Interviewer: The target is a bacterial DUF3303 domain-containing protein: MARYLLLWEMDRTKIPVNPEERGVGTGMLLELVKQDLKEGKIKDWGVFAGEHAGYSVLEGNEMDILNLIQRYTPFVYFETHPIASVAHVDEMIKALTK

The starting design is an 87-residue minibinder: SRLERLRDEYRDALLELRERQRRAAAAGDPAGSESSGLTEFALAFIDQPPNAVAASLASYLEMNIKFFEKAGDREIVRALRRILREV

Predicted structure:
């Protein structure tokens, strides 16, 4: 099972100026995050302090990424990065030194 | 499909709620307008093809129920719970 770093960013055009509305929208999005963490769809999540952007870690395949992204549409955009582990780098080094 | 039809019922329940809230606001009833922002955000989450909404249907319903219950709108909570039971 592969690991992916997902960099998420809120669509700035959908962030309400009104603080109460912004709190409601943020709360509903965070509830989905909490559900995804509880169900193991994501392994970690965070917001970059002071930003409307952050990260999540997903263990799975590309379809798991697509399904996750759809849940947050249209409020959140994602950039995806596959993650190579220490073990993957060790294997690459072995191939280079043989 | 069954889940796509249930998504349609969910959308219709929210649209009916929005209409009720608009009528209450026009009549000067502040209680009717206190959760209108919540209703608009809920509708925005499901403003996509029914099959895409169907894949997350239970999650959206649970999220909505939690927030509408906190807002005290018992009618919509009962309607959404009925739909969730069939998912």
């Amino acid at each position: 099972m592969a690991r992916y770093l997902l960099l998420w960013e809120m669509d700035r055009t959908k962030i309400p100026v009104n603080p109460e509305e912004r709190g409601v929208g943020t709360g509903m999005l965070l509830e989905l995050v909490k559900q995804d963490l509880k169900e193991g769809k994501i392994k970690d999540w965070g917001v970059f302090a002071g930003e409307h952007a952050g990260y999540s870690v997903l263990e799975g395949n590309e379809m798991d990424i697509l399904n996750l992204i759809q849940r947050y549409t249209p409020f959140v955009y994602f950039e995806t990065h596959p993650i190579a582990s220490v073990a993957h780098v060790d294997e690459m080094i072995k191939a280079l030194t043989k | 499909s069954r889940l796509e039809r249930l998504r349609d019922e969910y959308r219709d329940a929210l649209l009916e709620l929005r209409e009720r809230q608009r009528r209450a606001a026009a009549a000067g009833d502040p209680a009717g307008s206190e959760s209108s922002g919540l209703t608009e955000f809920a509708l925005a989450f499901i403003d996509q093809p029914p099959n895409a909404v169907a894949a997350s249907l239970a999650s959206y319903l649970e999220m909505n129920i939690k927030f509408f219950e906190k807002a005290g709108d018992r009618e919509i909570v009962r309607a959404l719970r009925r739909i969730l039971r069939e998912v």

Where do they meet?

Designer: Binder helices 2 and 3 cover a hydrophobic patch formed by the target's V24, M28, L29, L32 and F75, bordered by its polar E21, E31, Q35, Q70 and R71. All structures and outcomes here are computed, with no experimental confirmation.

Interviewer: The first step makes A42G and A44L in helix 2, where A42 grazes target M28 and A44 rests on target F75. What happens?

Designer: Predicted affinity falls, and no reliable pose emerges. Glycine may loosen the helix, or leucine may crowd the interface. The start remains our baseline.

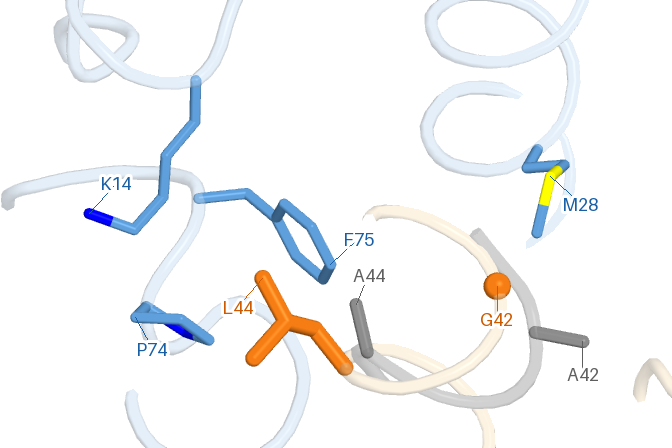
A44L and A42G near target M28 and F75, with old side chains gray, new ones orange and target residues blue. Each close-up shows one of several predicted models, with close polar atoms joined by dashes; the description keeps to bonds found in a majority of the models.

Interviewer: What about F41T? That helix 2 ring lies against target P16, E21, G25 and F75.

Designer: The edit is predicted to be neutral and is not kept. Threonine touches target V24 and M28 instead, which may offset losing the ring.

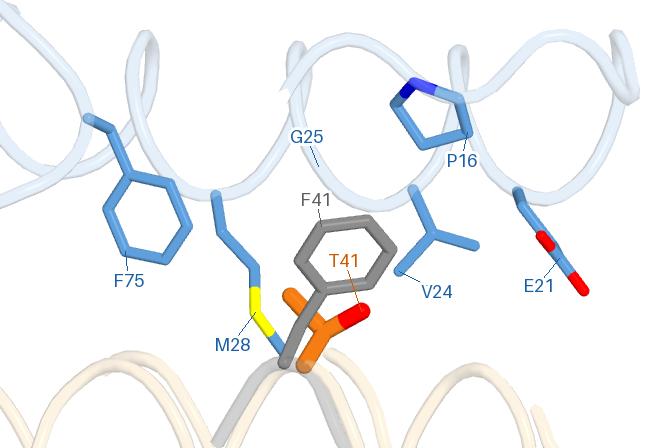
F41T with target P16, V24, M28 and F75.

Interviewer: And F41Y, adding a hydroxyl to that same ring?

Designer: It is predicted to be deleterious, and the pose becomes uncertain. Since the smaller threonine is tolerated, the trouble may be fitting a hydroxyl at the ring's tip.

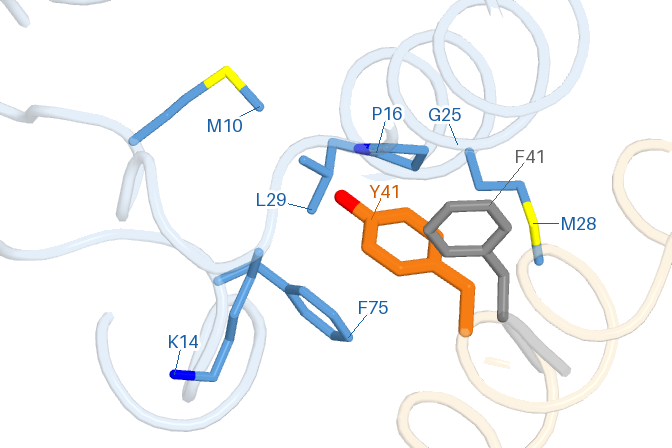
F41Y among target P16, G25, L29 and F75.

Interviewer: In helix 3, A55 has no stable partner, while S59 hydrogen-bonds to target Q35 and R71. How do A55K and S59V fare?

Designer: Predicted affinity rises sharply, making this the baseline. K55 lies along target Q35 and forms a salt bridge with target E39, despite the target's positive K41 and R71 nearby. V59 meets target E31. The pose shifts, adding backbone hydrogen bonds from binder G37 and L38 to target E21, while binder S56 releases target R71. The charge pair plausibly helps, but either edit could drive the gain.

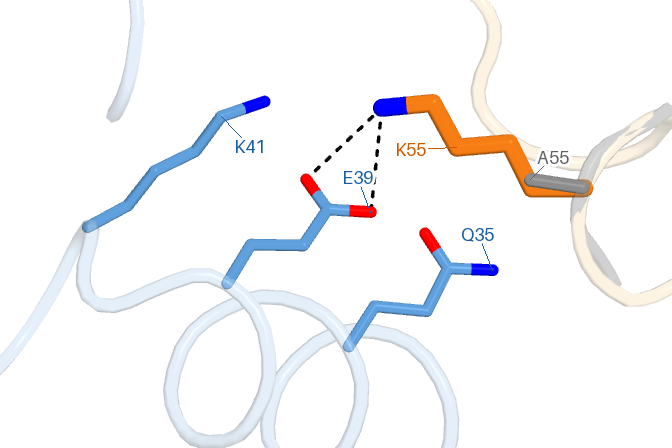
A55K near target Q35, E39 and K41, with the old binder laid onto the new pose.

Interviewer: F41 now sits among target P16, G25, M28, L29 and F75, and binder A42 touches that same methionine. What do F41H and A42L do?

Designer: They lower predicted affinity steeply, leaving no dependable pose. Histidine may be too polar for this pocket, or leucine too bulky beside it.

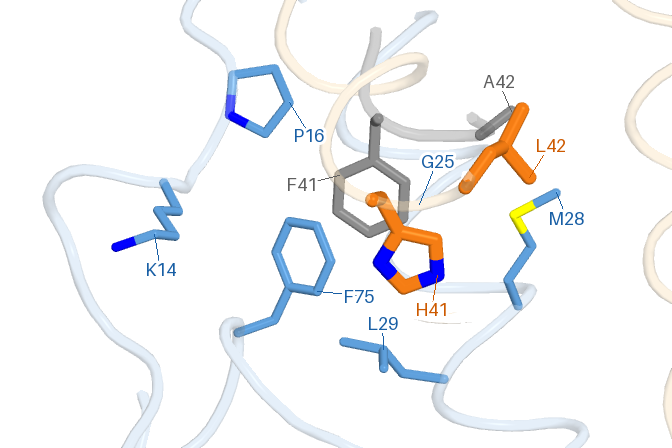
F41H and A42L beside target P16, M28 and F75.

Interviewer: S35G changes a loop serine that just brushes target E21. What follows?

Designer: A rise in predicted affinity, so the edit joins the baseline. The G35 backbone hydrogen-bonds to target E21, while binder P49 and K70 reach target R71 and E20, respectively. Glycine's flexibility probably lets the loop settle closer.

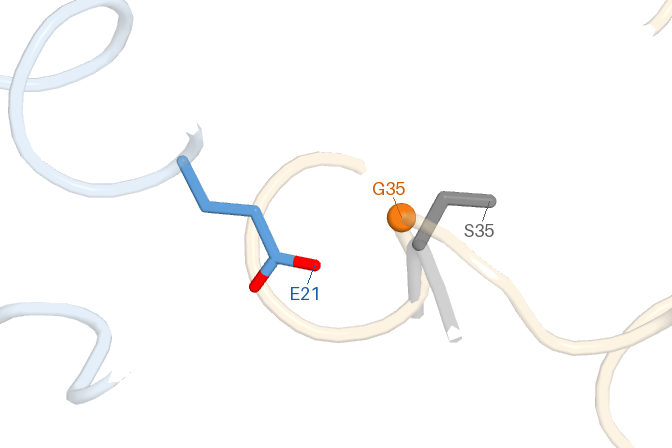
S35G beside target E21.

Interviewer: How about M63V and N64I in helix 3? M63 covers target G27 and M28, and N64 skims target V24 and M28.

Designer: The pair is predicted to be strongly deleterious. V63 touches target V24 instead, and I64 meets target M28. Valine may lack the reach to fill the space over the target's glycine, and two beta-branched residues may strain the helix.

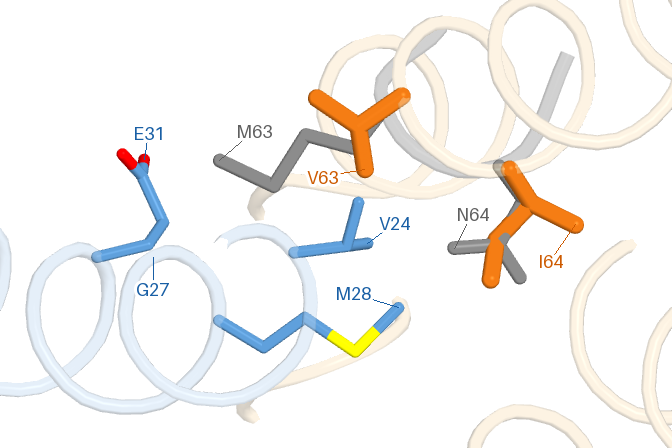
M63V and N64I facing target V24, G27 and M28.

Interviewer: L38 in helix 2 and F67 in helix 3 both contact target E21 and V24, and F67 also reaches target E20. What of L38A with F67I?

Designer: Predicted affinity drops a long way, and the binder cannot be placed with confidence. Shrinking both side chains probably uncovers this end of the patch.

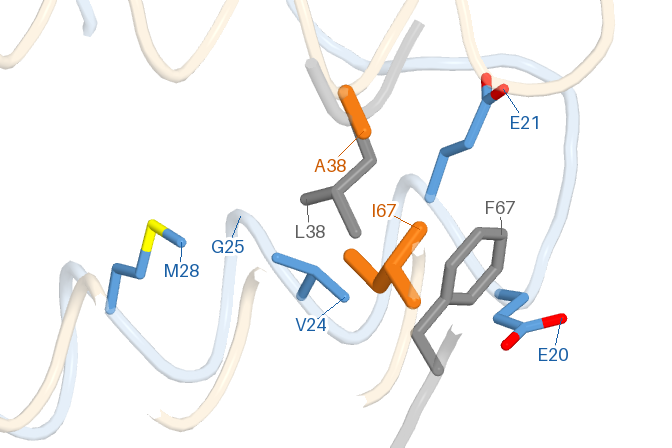
L38A and F67I around target E20, E21 and V24.

Interviewer: S36A and A44Y alter helix 2 residues in faint contact with target E21 and F75, respectively. The result?

Designer: A large fall in predicted affinity. With no trustworthy pose, contacts cannot explain it, though tyrosine may be too large here.

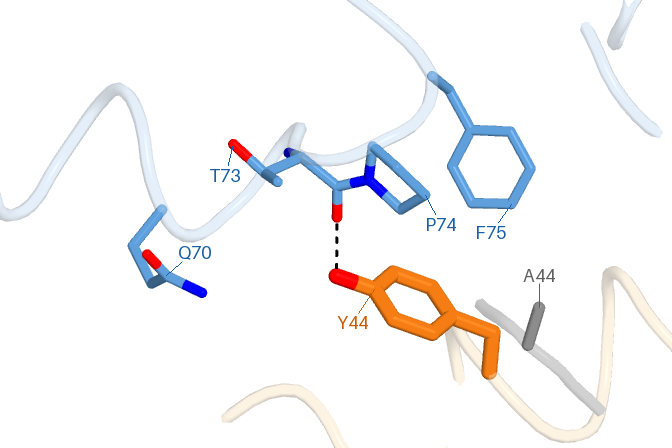
A44Y near target T73, P74 and F75.

Interviewer: Suppose that alanine changes through A44K, alongside F45L. F45 nestles against target M28, L29, L32 and F75.

Designer: This step is predicted to be highly deleterious. K44 leans on target F75, but L45 no longer reaches target L29 or L32, and several contacts elsewhere disappear. Leucine may underfill the hydrophobic centre, although lysine could share the blame.

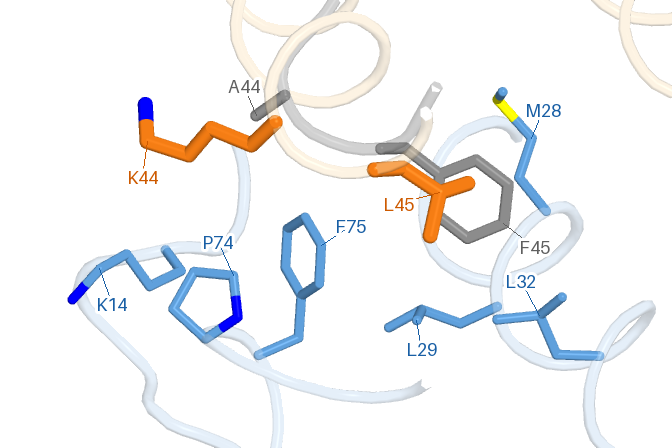
F45L and A44K with target M28, L29, L32 and F75.

Interviewer: What about K55E and Y60F in helix 3? K55 pairs with target E39. Y60 touches target M28 and E31 and hydrogen-bonds to the methionine's backbone.

Designer: Predicted affinity falls. E55 puts a negative charge beside target E39, and F60 keeps the packing without the hydrogen bond. Either could be costly.

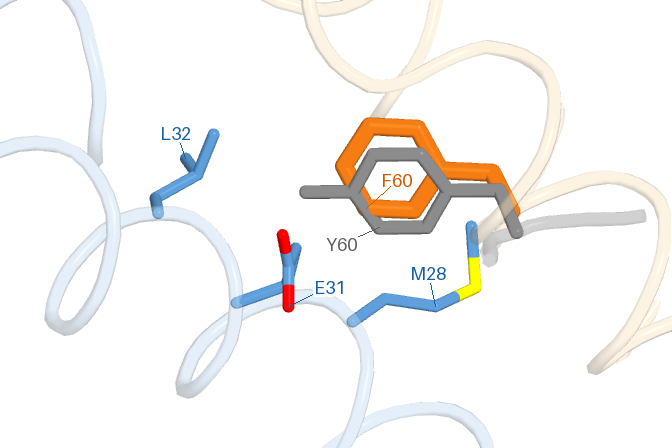
Y60F against target M28, E31 and L32.

Interviewer: And K55N alone, giving target E39 an uncharged neighbour?

Designer: Predicted affinity falls sharply. N55 only grazes target R71, the salt bridge is gone, and binder A52 loses its backbone bond to target Q35. That suggests lysine's reach and charge matter, though it doesn't explain why the step containing K55E costs less.

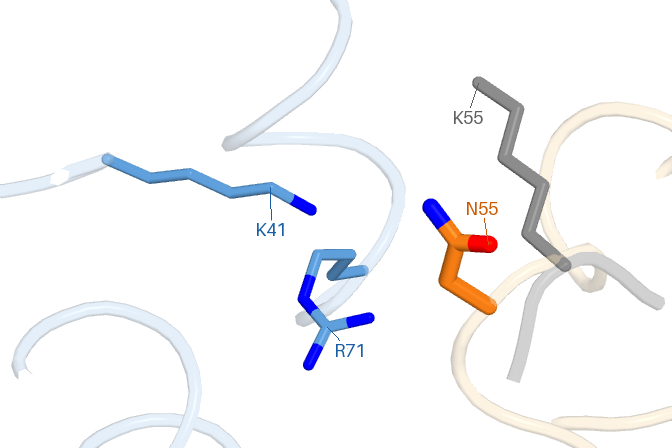
K55N near target K41 and R71, with the old binder laid onto the new pose.

Interviewer: L38R comes with Q48V. L38 rests on target E21 and V24, while Q48, ending helix 2, lightly touches target Q70, R71, T73 and P74. How does that go?

Designer: It is predicted to be severely deleterious, with no convincing pose. Arginine may suit the hydrophobic surface poorly despite the nearby glutamate, or valine may disturb the helix end.

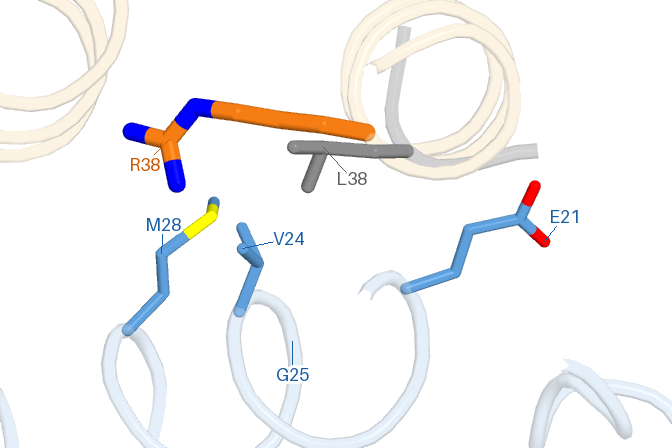
L38R near target E21, V24 and M28.

Interviewer: What of L43I and P49N? L43 in helix 2 makes no lasting target contact, and P49 in the following loop leans on target R71.

Designer: Together they are predicted to be beneficial, and both enter the baseline. N49 keeps the packing and hydrogen-bonds to the backbone of target R71. Binder Q48 bonds to the backbone of target Q70, though binder G35 loses its bond. Asparagine offers a donor that proline lacks, a plausible explanation, but L43I may contribute indirectly.

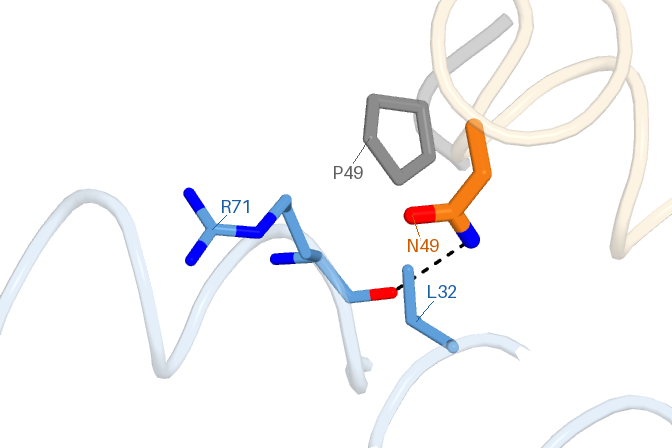
P49N with target L32 and R71.

Interviewer: Take L38F, at the leucine on target E21 and V24, with A52I in helix 3, where the backbone bonds to target Q35.

Designer: Predicted affinity drops steeply. F38 adds contact with target M28, and I52 touches target L32 and Q35 without the backbone bond. Meanwhile binder G37 loses target E21, and binder F41 loses target P16 and L29. The added bulk seems to pry other contacts apart.

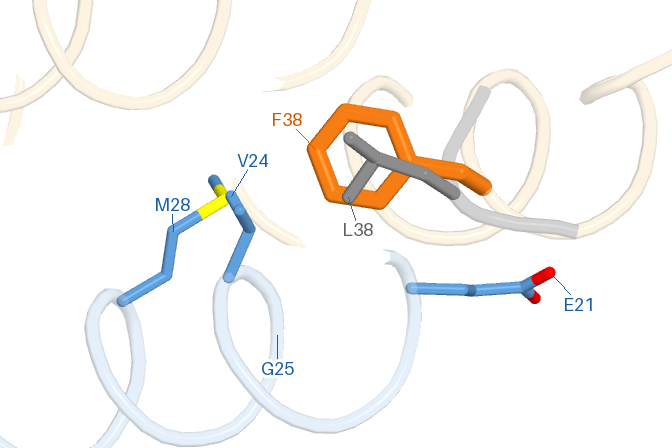
L38F against target E21, V24 and M28.

Interviewer: How do N49D and M63F compare? N49 bonds to the backbone of target R71, and M63 lies over target G27 and M28.

Designer: They are predicted to be deleterious. D49 trades that bond for a salt bridge with the same arginine. F63 keeps methionine's partners, but binder A42 loses target M28. The backbone bond may be worth more than the charge pair, or the ring may fit less well.

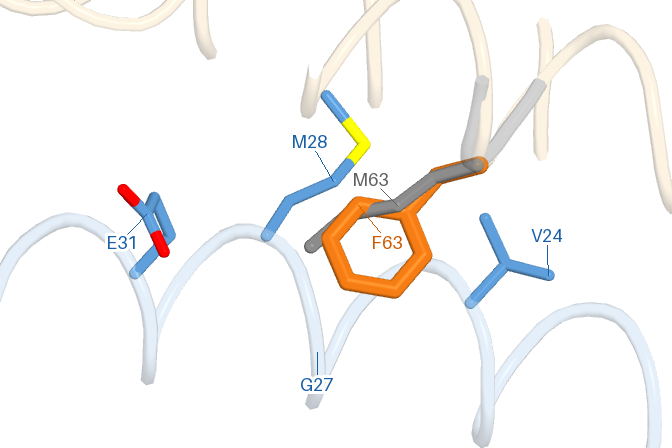
M63F over target G27 and M28.

Interviewer: And L38E with K55R? L38 still contacts target E21 and V24, and K55 target Q35 and E39.

Designer: Predicted affinity falls. R55 retains the salt bridge and hydrogen-bonds to target Q35. E38 touches target V24, but both backbone bonds to target E21 vanish, perhaps through repulsion between the glutamates. Arginine's own effect is unresolved.

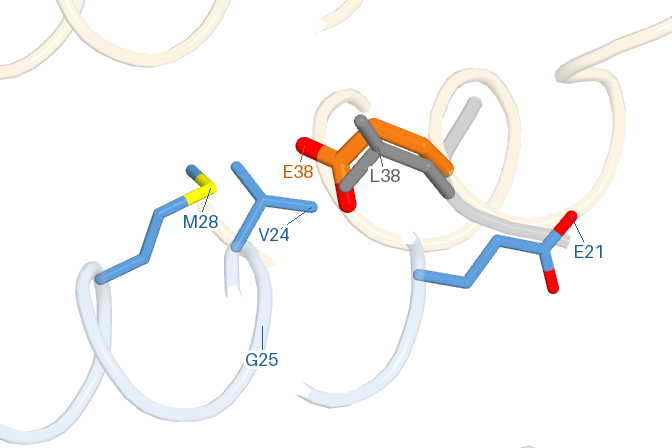
L38E beside target E21 and V24.

Interviewer: Which design ranks highest overall?

Designer: The one carrying S35G, L43I, P49N, A55K and S59V, with a confidently modelled interface and predicted affinity far above the start: SRLERLRDEYRDALLELRERQRRAAAAGDPAGSEGSGLTEFAIAFIDQNPNAVAKSLAVYLEMNIKFFEKAGDREIVRALRRILREV

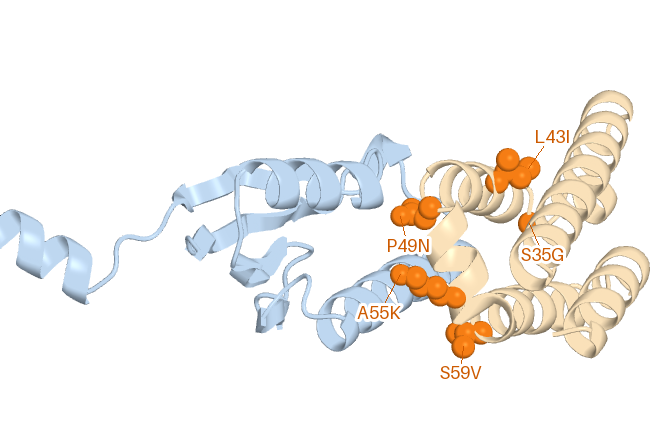
The final complex, with the target pale blue, the binder pale orange and side chains that differ from the start as orange spheres.

Interviewer: So what does this target want from a binder?

Designer: The predictions favor a closely fitted hydrophobic centre: binder F41, F45, Y60 and M63 around target M28, with binder L38 and F67 over target V24. F41 does tolerate threonine in the starting design. At the rim, they favor lysine at binder position 55 facing target E39, a flexible glycine at 35, and a hydrogen-bond donor such as asparagine at 49 beside the backbone of target R71.

They disfavor changing the size or charge of binder L38, putting polar rings at 41, adding bulk at 42, 44 or 52, and shortening the side chains at 45, 55, 63 or 67. Most of these warnings come from paired edits, so each position's share remains an inference.